Scientist: The target is an anti-sigma factor antagonist from Planctomycetota: MEQGQPRIEIEYGLDVTFATFTEEKILEEQQIKELQDALDAVIEKNENKKLILNFVNVKFMTSAVLGLLVRVHKKVIELGGKLQLSNLDSNLRRVFEITQLTKVFDIS

The starting nanobody, numbered sequentially along its chain, is: QLQLVESGGGLVQAGGSLRLSCTASGSIFLMGWFRQGPGKEREFVAVIDRDEVLTYYVDSVKGRFTISRDNAKNTLYLQMNSLKSEDTAVYYCAALGFYGVFQLYWGKGTRVTVSS

Folding the sequences together gives this model.
């Protein structure tokens, strides 16, 4: 039996690191905790490089994922890096727009 | 689902102060205030996250309004100082619930009138 599939696929580049969420739904507290732990490790290794979080697979998430994103943003900035969110589903992106979180997060 | 109840609106003279409250029926990650003035579309005022790490204000209220929250009471506040006639509006509380779908829930609003 294979030990669980990775929740995030990482590609370390020279100037930028890509982290792709592999799951369509990010709804459970334990799931989000595991994502937080994995991203903490990536951030420490990434140092001051740009980090792109790729939401291409994500269709549904809870608001607790936004808490994860705020935490990640703070940690990345503290290390002198930059955070970008990419490929947000249009319905998810609309919430960021309405709440003005597009002025906090770099979203493409 | 998540229910939001605003209070604290009223009539106040320009230069005065008012404190709005919004109580939620459940745990809230992100809360904010919006307002709709006479003949205008609803506009963003301020937002605050659960841990108060992220706060953001529309430029027209920055320095005059302070958003805050009491997580033990599931309550959001908006302290409005140095009020101007252009602050006259129905103020709406909005929230993203901590659980459930990623969408905004809205209160019914509380009216603020600033007289000159």
């Amino acid at each position: 039996m294979e030990q669980g599939q990775p929740r995030i696929e990482i590609e370390y580049g020279l100037d930028v690191t890509f982290a792709t969420f592999t799951e369509e739904k990010i709804l459970e507290e334990q799931q989000i905790k595991e994502l937080q732990d994995a991203l903490d490790a990536v951030i420490e290794k990434n140092e001051n490089k740009k980090l792109i979080l790729n939401f291409v697979n994500v269709k549904f998430m809870t608001s607790a994922v936004l808490g994860l994103l705020v935490r990640v943003h703070k940690k990345v900035i503290e290390l002198g890096g930059k955070l970008q969110l990419s490929n947000l589903d249009s319905n998810l992106r609309r919430v960021f727009e309405i709440t003005q979180l597009t002025k906090v997060f770099d979203i493409s | 689902q998540l229910q939001l109840v605003e209070s604290g609106g009223g009539l106040v003279q320009a230069g005065g102060s008012l404190r709005l409250s919004c109580t939620a029926s459940g745990s809230i990650f992100l809360m904010g205030w919006f307002r709709q003035g006479p003949g205008k579309e609803r506009e963003f005022v301020a937002v605050i996250d659960r841990d108060e790490v992220l706060t953001y204000y529309v430029d027209s209220v920055k320095g005059r309004f302070t958003i805050s929250r009491d997580n033990a009471k599931n309550t959001l506040y908006l302290q409005m100082n140095s009020l101007k006639s252009e602050d006259t509006a129905v103020y709406y509380c909005a929230a993203l619930g901590f659980y459930g779908v990623f969408q905004l829930y809205w209160g019914k609003g509380t009216r603020v009138t600033v007289s000159s």

Colleague: All structures and binding effects here are computed rather than measured.

Scientist: Does changing G to T at binder position 97 make binding tighter or looser?

Colleague: Looser, the prediction says. G97 has a backbone hydrogen bond to target S63. Threonine may restrict that backbone, but the variant has no reliable pose to confirm this. Glycine stays.

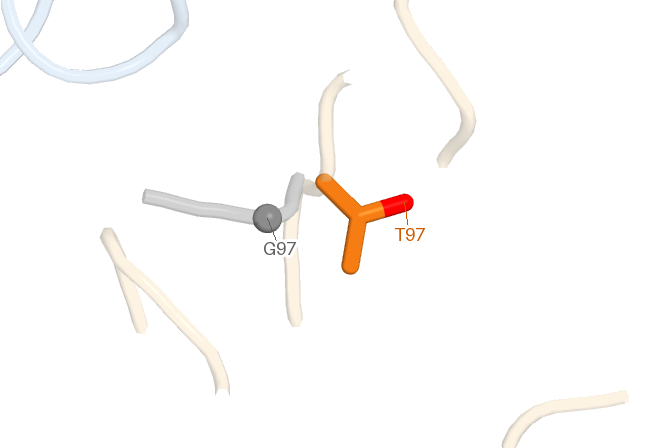
G to T at position 97, with the old side chain gray and the new orange; target residues, blue in close-ups, are too distant to appear. Each close-up shows one of several predicted models, with close polar atoms joined by dashes; only those that persist from model to model count as bonds in the text.

Scientist: After F to L at position 29, does the binder attach better?

Colleague: No, it is predicted to attach less well. F29 rests against target L66 and G67. Leucine might cover that helical surface less fully, though its placement is uncertain.

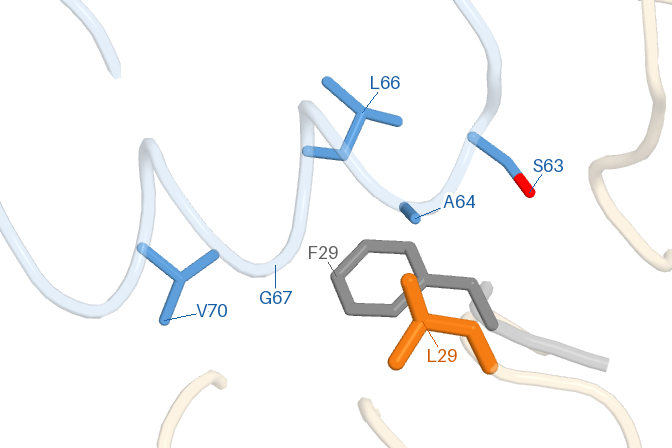
F to L at position 29, with target S63, A64, L66, G67 and V70.

Scientist: Would L to Q at position 96 be preferred over the working design?

Colleague: No, the working design is expected to bind better. L96 meets target V95, a nonpolar contact that an amide probably serves poorly. The variant cannot be placed with confidence.

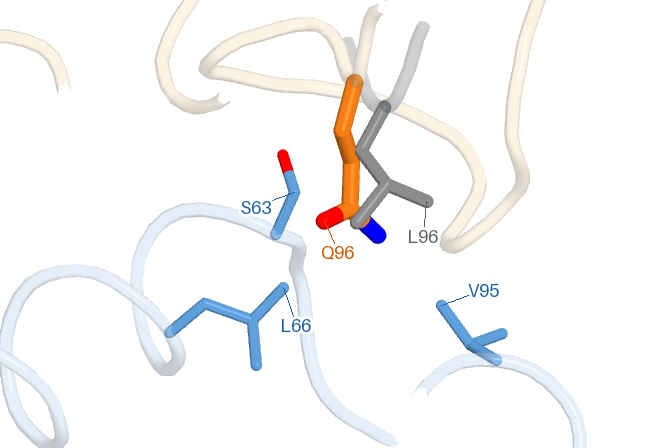
L to Q at position 96, with target S63, L66 and V95.

Scientist: Does F to Q at position 29 tighten or loosen binding?

Colleague: It tightens predicted binding greatly, so Q29 enters the working design. Where phenylalanine touches target L66 and G67, glutamine touches S63 and L66. Binder Y56 gains target V104, while binder G97 loses its hydrogen bond to target S63. A polar side chain may suit that serine's surroundings better than phenylalanine or leucine does.

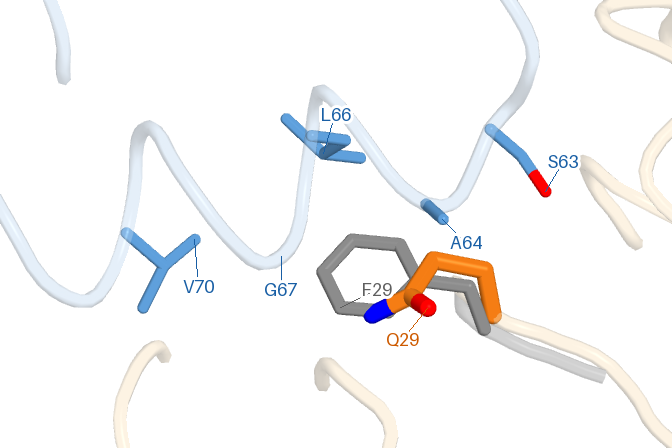
F to Q at position 29, with target S63, A64, L66, G67 and V70.

Scientist: With V to K at position 47, does it attach better than before?

Colleague: No, far less well in the model. Valine only grazes target T99, whereas lysine hydrogen-bonds to the backbone of target T99 and Q100. Binder G97 regains its bond to target S63, but binder G100 loses its own, and binder V53 and Y56 lose target K74 and V104, respectively. The new bonds probably cannot repay those losses and the cost of confining a charge.

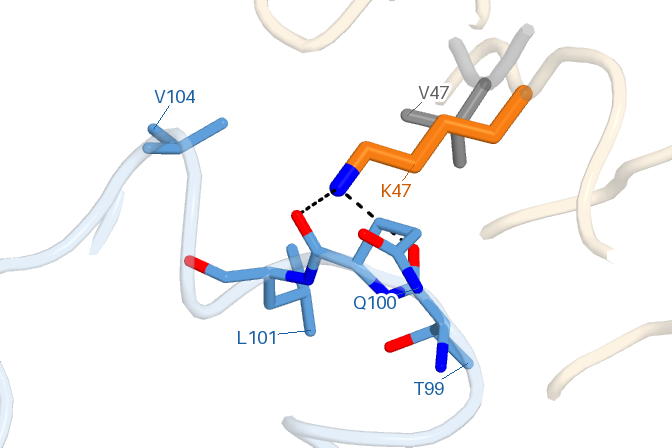
V to K at position 47, with target T99, Q100, L101 and V104.

Scientist: Is L to I at position 30 preferable for engaging the target?

Colleague: No, the prediction favors leucine. It reaches target L66, T99 and L101, while isoleucine keeps only L66. Although binder F102 gains target L66, branching nearer the backbone seems to cost position 30 useful reach.

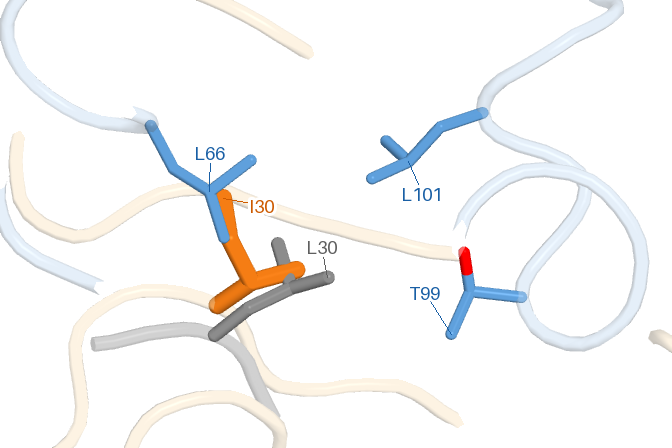
L to I at position 30, with target L66, T99 and L101.

Scientist: Is binding tighter or looser with F to M at position 102?

Colleague: Tighter, as computed, and M102 is carried forward. Phenylalanine contacts target M61, S63, L92, V95 and F96. Methionine keeps M61 and S63 and trades the others for T62 and L66, while binder L30 lets go of target L66. A flexible nonpolar chain may fit the start of that target helix better than a rigid ring.

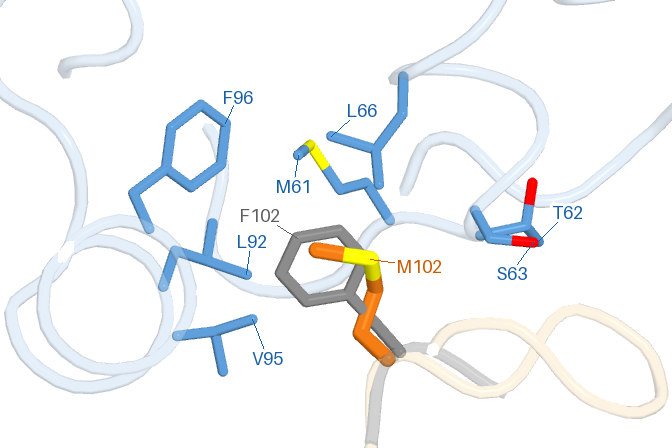
F to M at position 102, with target M61, T62, S63, L66, L92, V95 and F96.

Scientist: Does V to Q at position 47 improve attachment?

Colleague: No, predicted attachment is much weaker. Valine brushes target T99; glutamine also approaches target Q100, L101 and V104, but only glancingly. Binder Q29 picks up target L66. The likely problem is an amide in partly nonpolar surroundings without a hydrogen bond to the target.

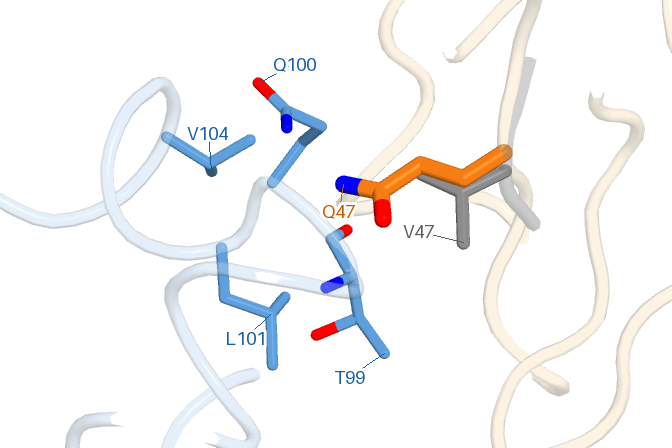
V to Q at position 47, with target T99, Q100, L101 and V104.

Scientist: Would M to K at position 102 be preferred over the working design?

Colleague: No, methionine is predicted to bind far better. It lies against target M61, T62, S63 and L66, where burying lysine's charge would presumably be costly. The variant's own pose is unresolved.

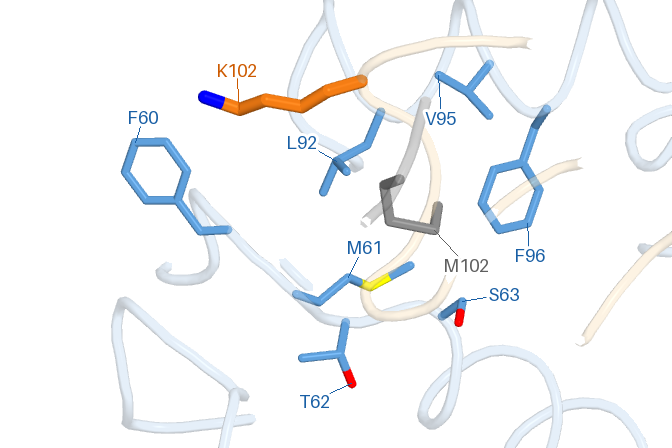
M to K at position 102, laid onto the earlier design's pose, with target F60, M61, T62, S63, L92, V95 and F96.

Scientist: Does L to W at position 96 give a tighter or looser hold?

Colleague: A much looser one, by prediction. Leucine sits against target L66 and V95. Tryptophan instead meets target T99 and L101, hydrogen-bonding to the T99 backbone, and the pose shifts. Binder L30 moves from target T99 and L101 to L66 and V70, binder Q29 loses target S63, and binder F34 gains target Q100. The bulky ring appears to displace its neighbors, so leucine stays.

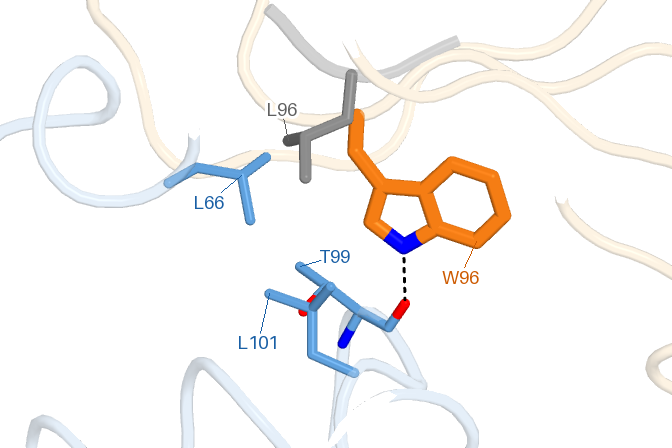
L to W at position 96, with the old binder laid onto the new pose, and target L66, T99 and L101.

Scientist: After V to I at position 47, does the binder attach better?

Colleague: Yes, it is expected to, and I47 joins the working design. Valine's faint touch on target T99 gives way to packing against target L101. The extra carbon plausibly fills a gap without the polarity of lysine or glutamine.

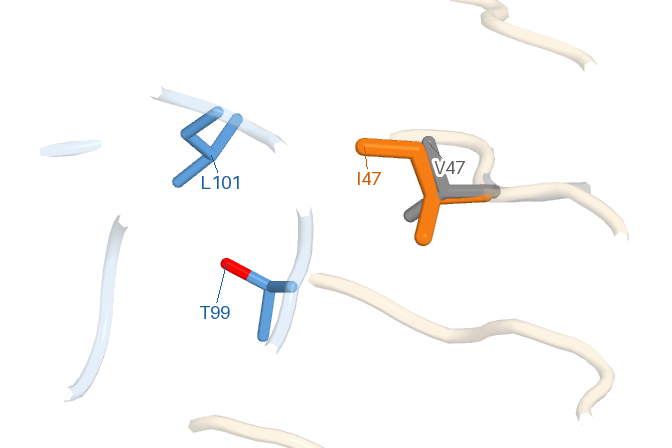
V to I at position 47, with target T99 and L101.

Scientist: Is the variant with F to L at position 98 the better choice?

Colleague: No, the working design has better predicted binding. Neither side chain keeps a steady contact with the target, so the contacts do not explain this.

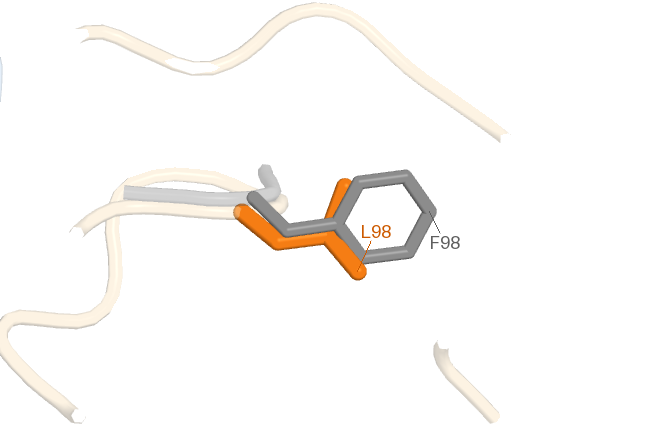
F to L at position 98, with no target residue near enough to draw.

Scientist: With G to S at position 100, does it bind more tightly or more loosely?

Colleague: Far more loosely in the model. Glycine's backbone hydrogen-bonds to that of target S63; serine loses this bond and merely skims target M61. Binder L30 and M102 gain target L66 and L92, respectively, without making up the loss. Glycine may permit a backbone shape that the bond needs.

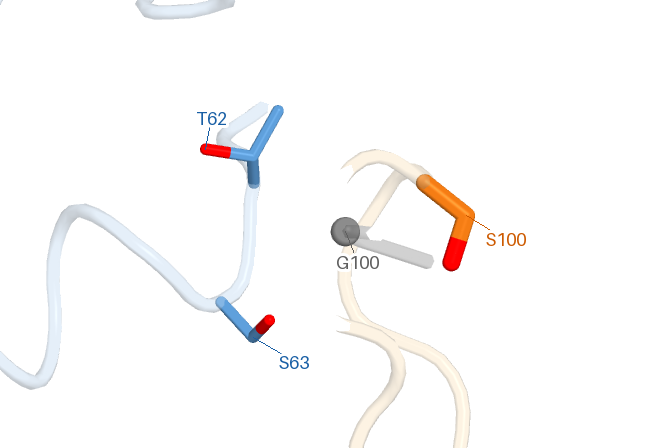
G to S at position 100, with target T62 and S63.

Scientist: Does L to G at position 30 help it attach?

Colleague: No, computed attachment is far poorer. The change removes the side chain lying against target T99 and L101, probably leaving a hollow, though no dependable pose emerges.

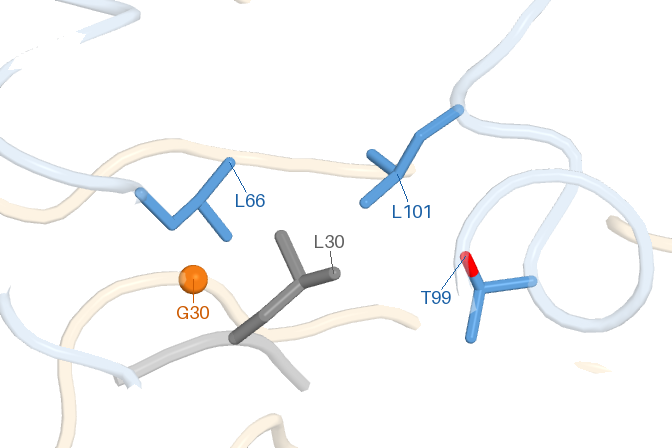
L to G at position 30, with target L66, T99 and L101.

Scientist: Would V to L at position 101 be preferred?

Colleague: No, the two are predicted to bind about equally, so valine stays. It has no lasting target contact, and leucine only grazes target S63, while binder M102 gains target L92. This side chain seems peripheral.

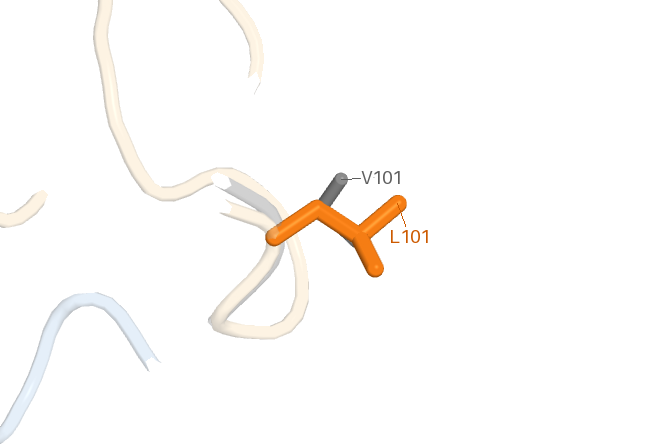
V to L at position 101, with no target residue near enough to draw.

Scientist: Does Y to A at position 56 tighten or loosen binding?

Colleague: It loosens predicted binding greatly. Tyrosine spans target Q100, K103 and V104, whereas alanine scarcely reaches V104. Binder I47 also loses target L101, suggesting that the ring supports neighboring packing too.

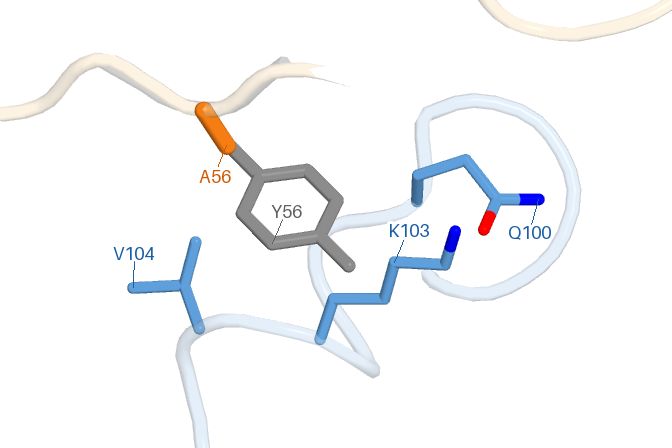
Y to A at position 56, with target Q100, K103 and V104.

Scientist: Which design is best overall?

Colleague: The one combining F to Q at position 29, V to I at position 47 and F to M at position 102. It has a confidently modelled interface and is predicted to bind far better than the start: QLQLVESGGGLVQAGGSLRLSCTASGSIQLMGWFRQGPGKEREFVAIIDRDEVLTYYVDSVKGRFTISRDNAKNTLYLQMNSLKSEDTAVYYCAALGFYGVMQLYWGKGTRVTVSS

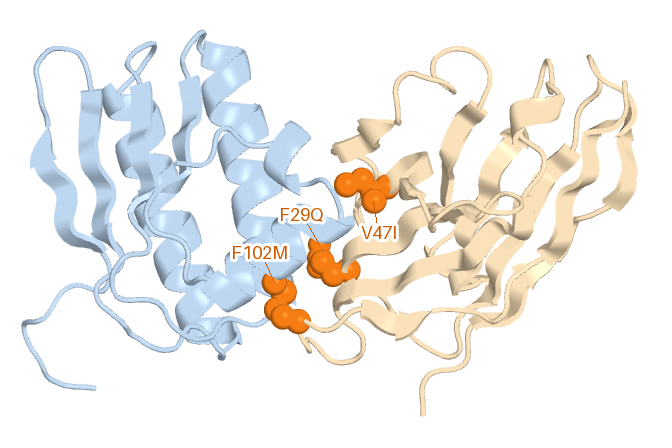
The whole final complex, with the target pale blue, the binder pale orange and side chains that differ from the start as orange spheres.

Scientist: What does this target want from a binder?

Colleague: The predictions favor closely fitted nonpolar side chains along target I98 to V104: leucine at binder position 30, isoleucine at 47 and tyrosine's broad ring at 56. Binder F34, F44, L54 and L104 also touch that stretch, though no variant tests them. Around target M61 to L66 and V95, they favor leucine at binder position 96, flexible methionine at 102, polar glutamine at 29 and glycine at 100 for its backbone hydrogen bond.

They disfavor lysine at binder positions 47 and 102, glutamine at 47 and 96, a bulky ring at 96, and stripping down the side chains at 30 and 56. They also favor keeping binder G97 and F98. An added hydrogen bond is not expected to help when it comes at the expense of the surrounding fit.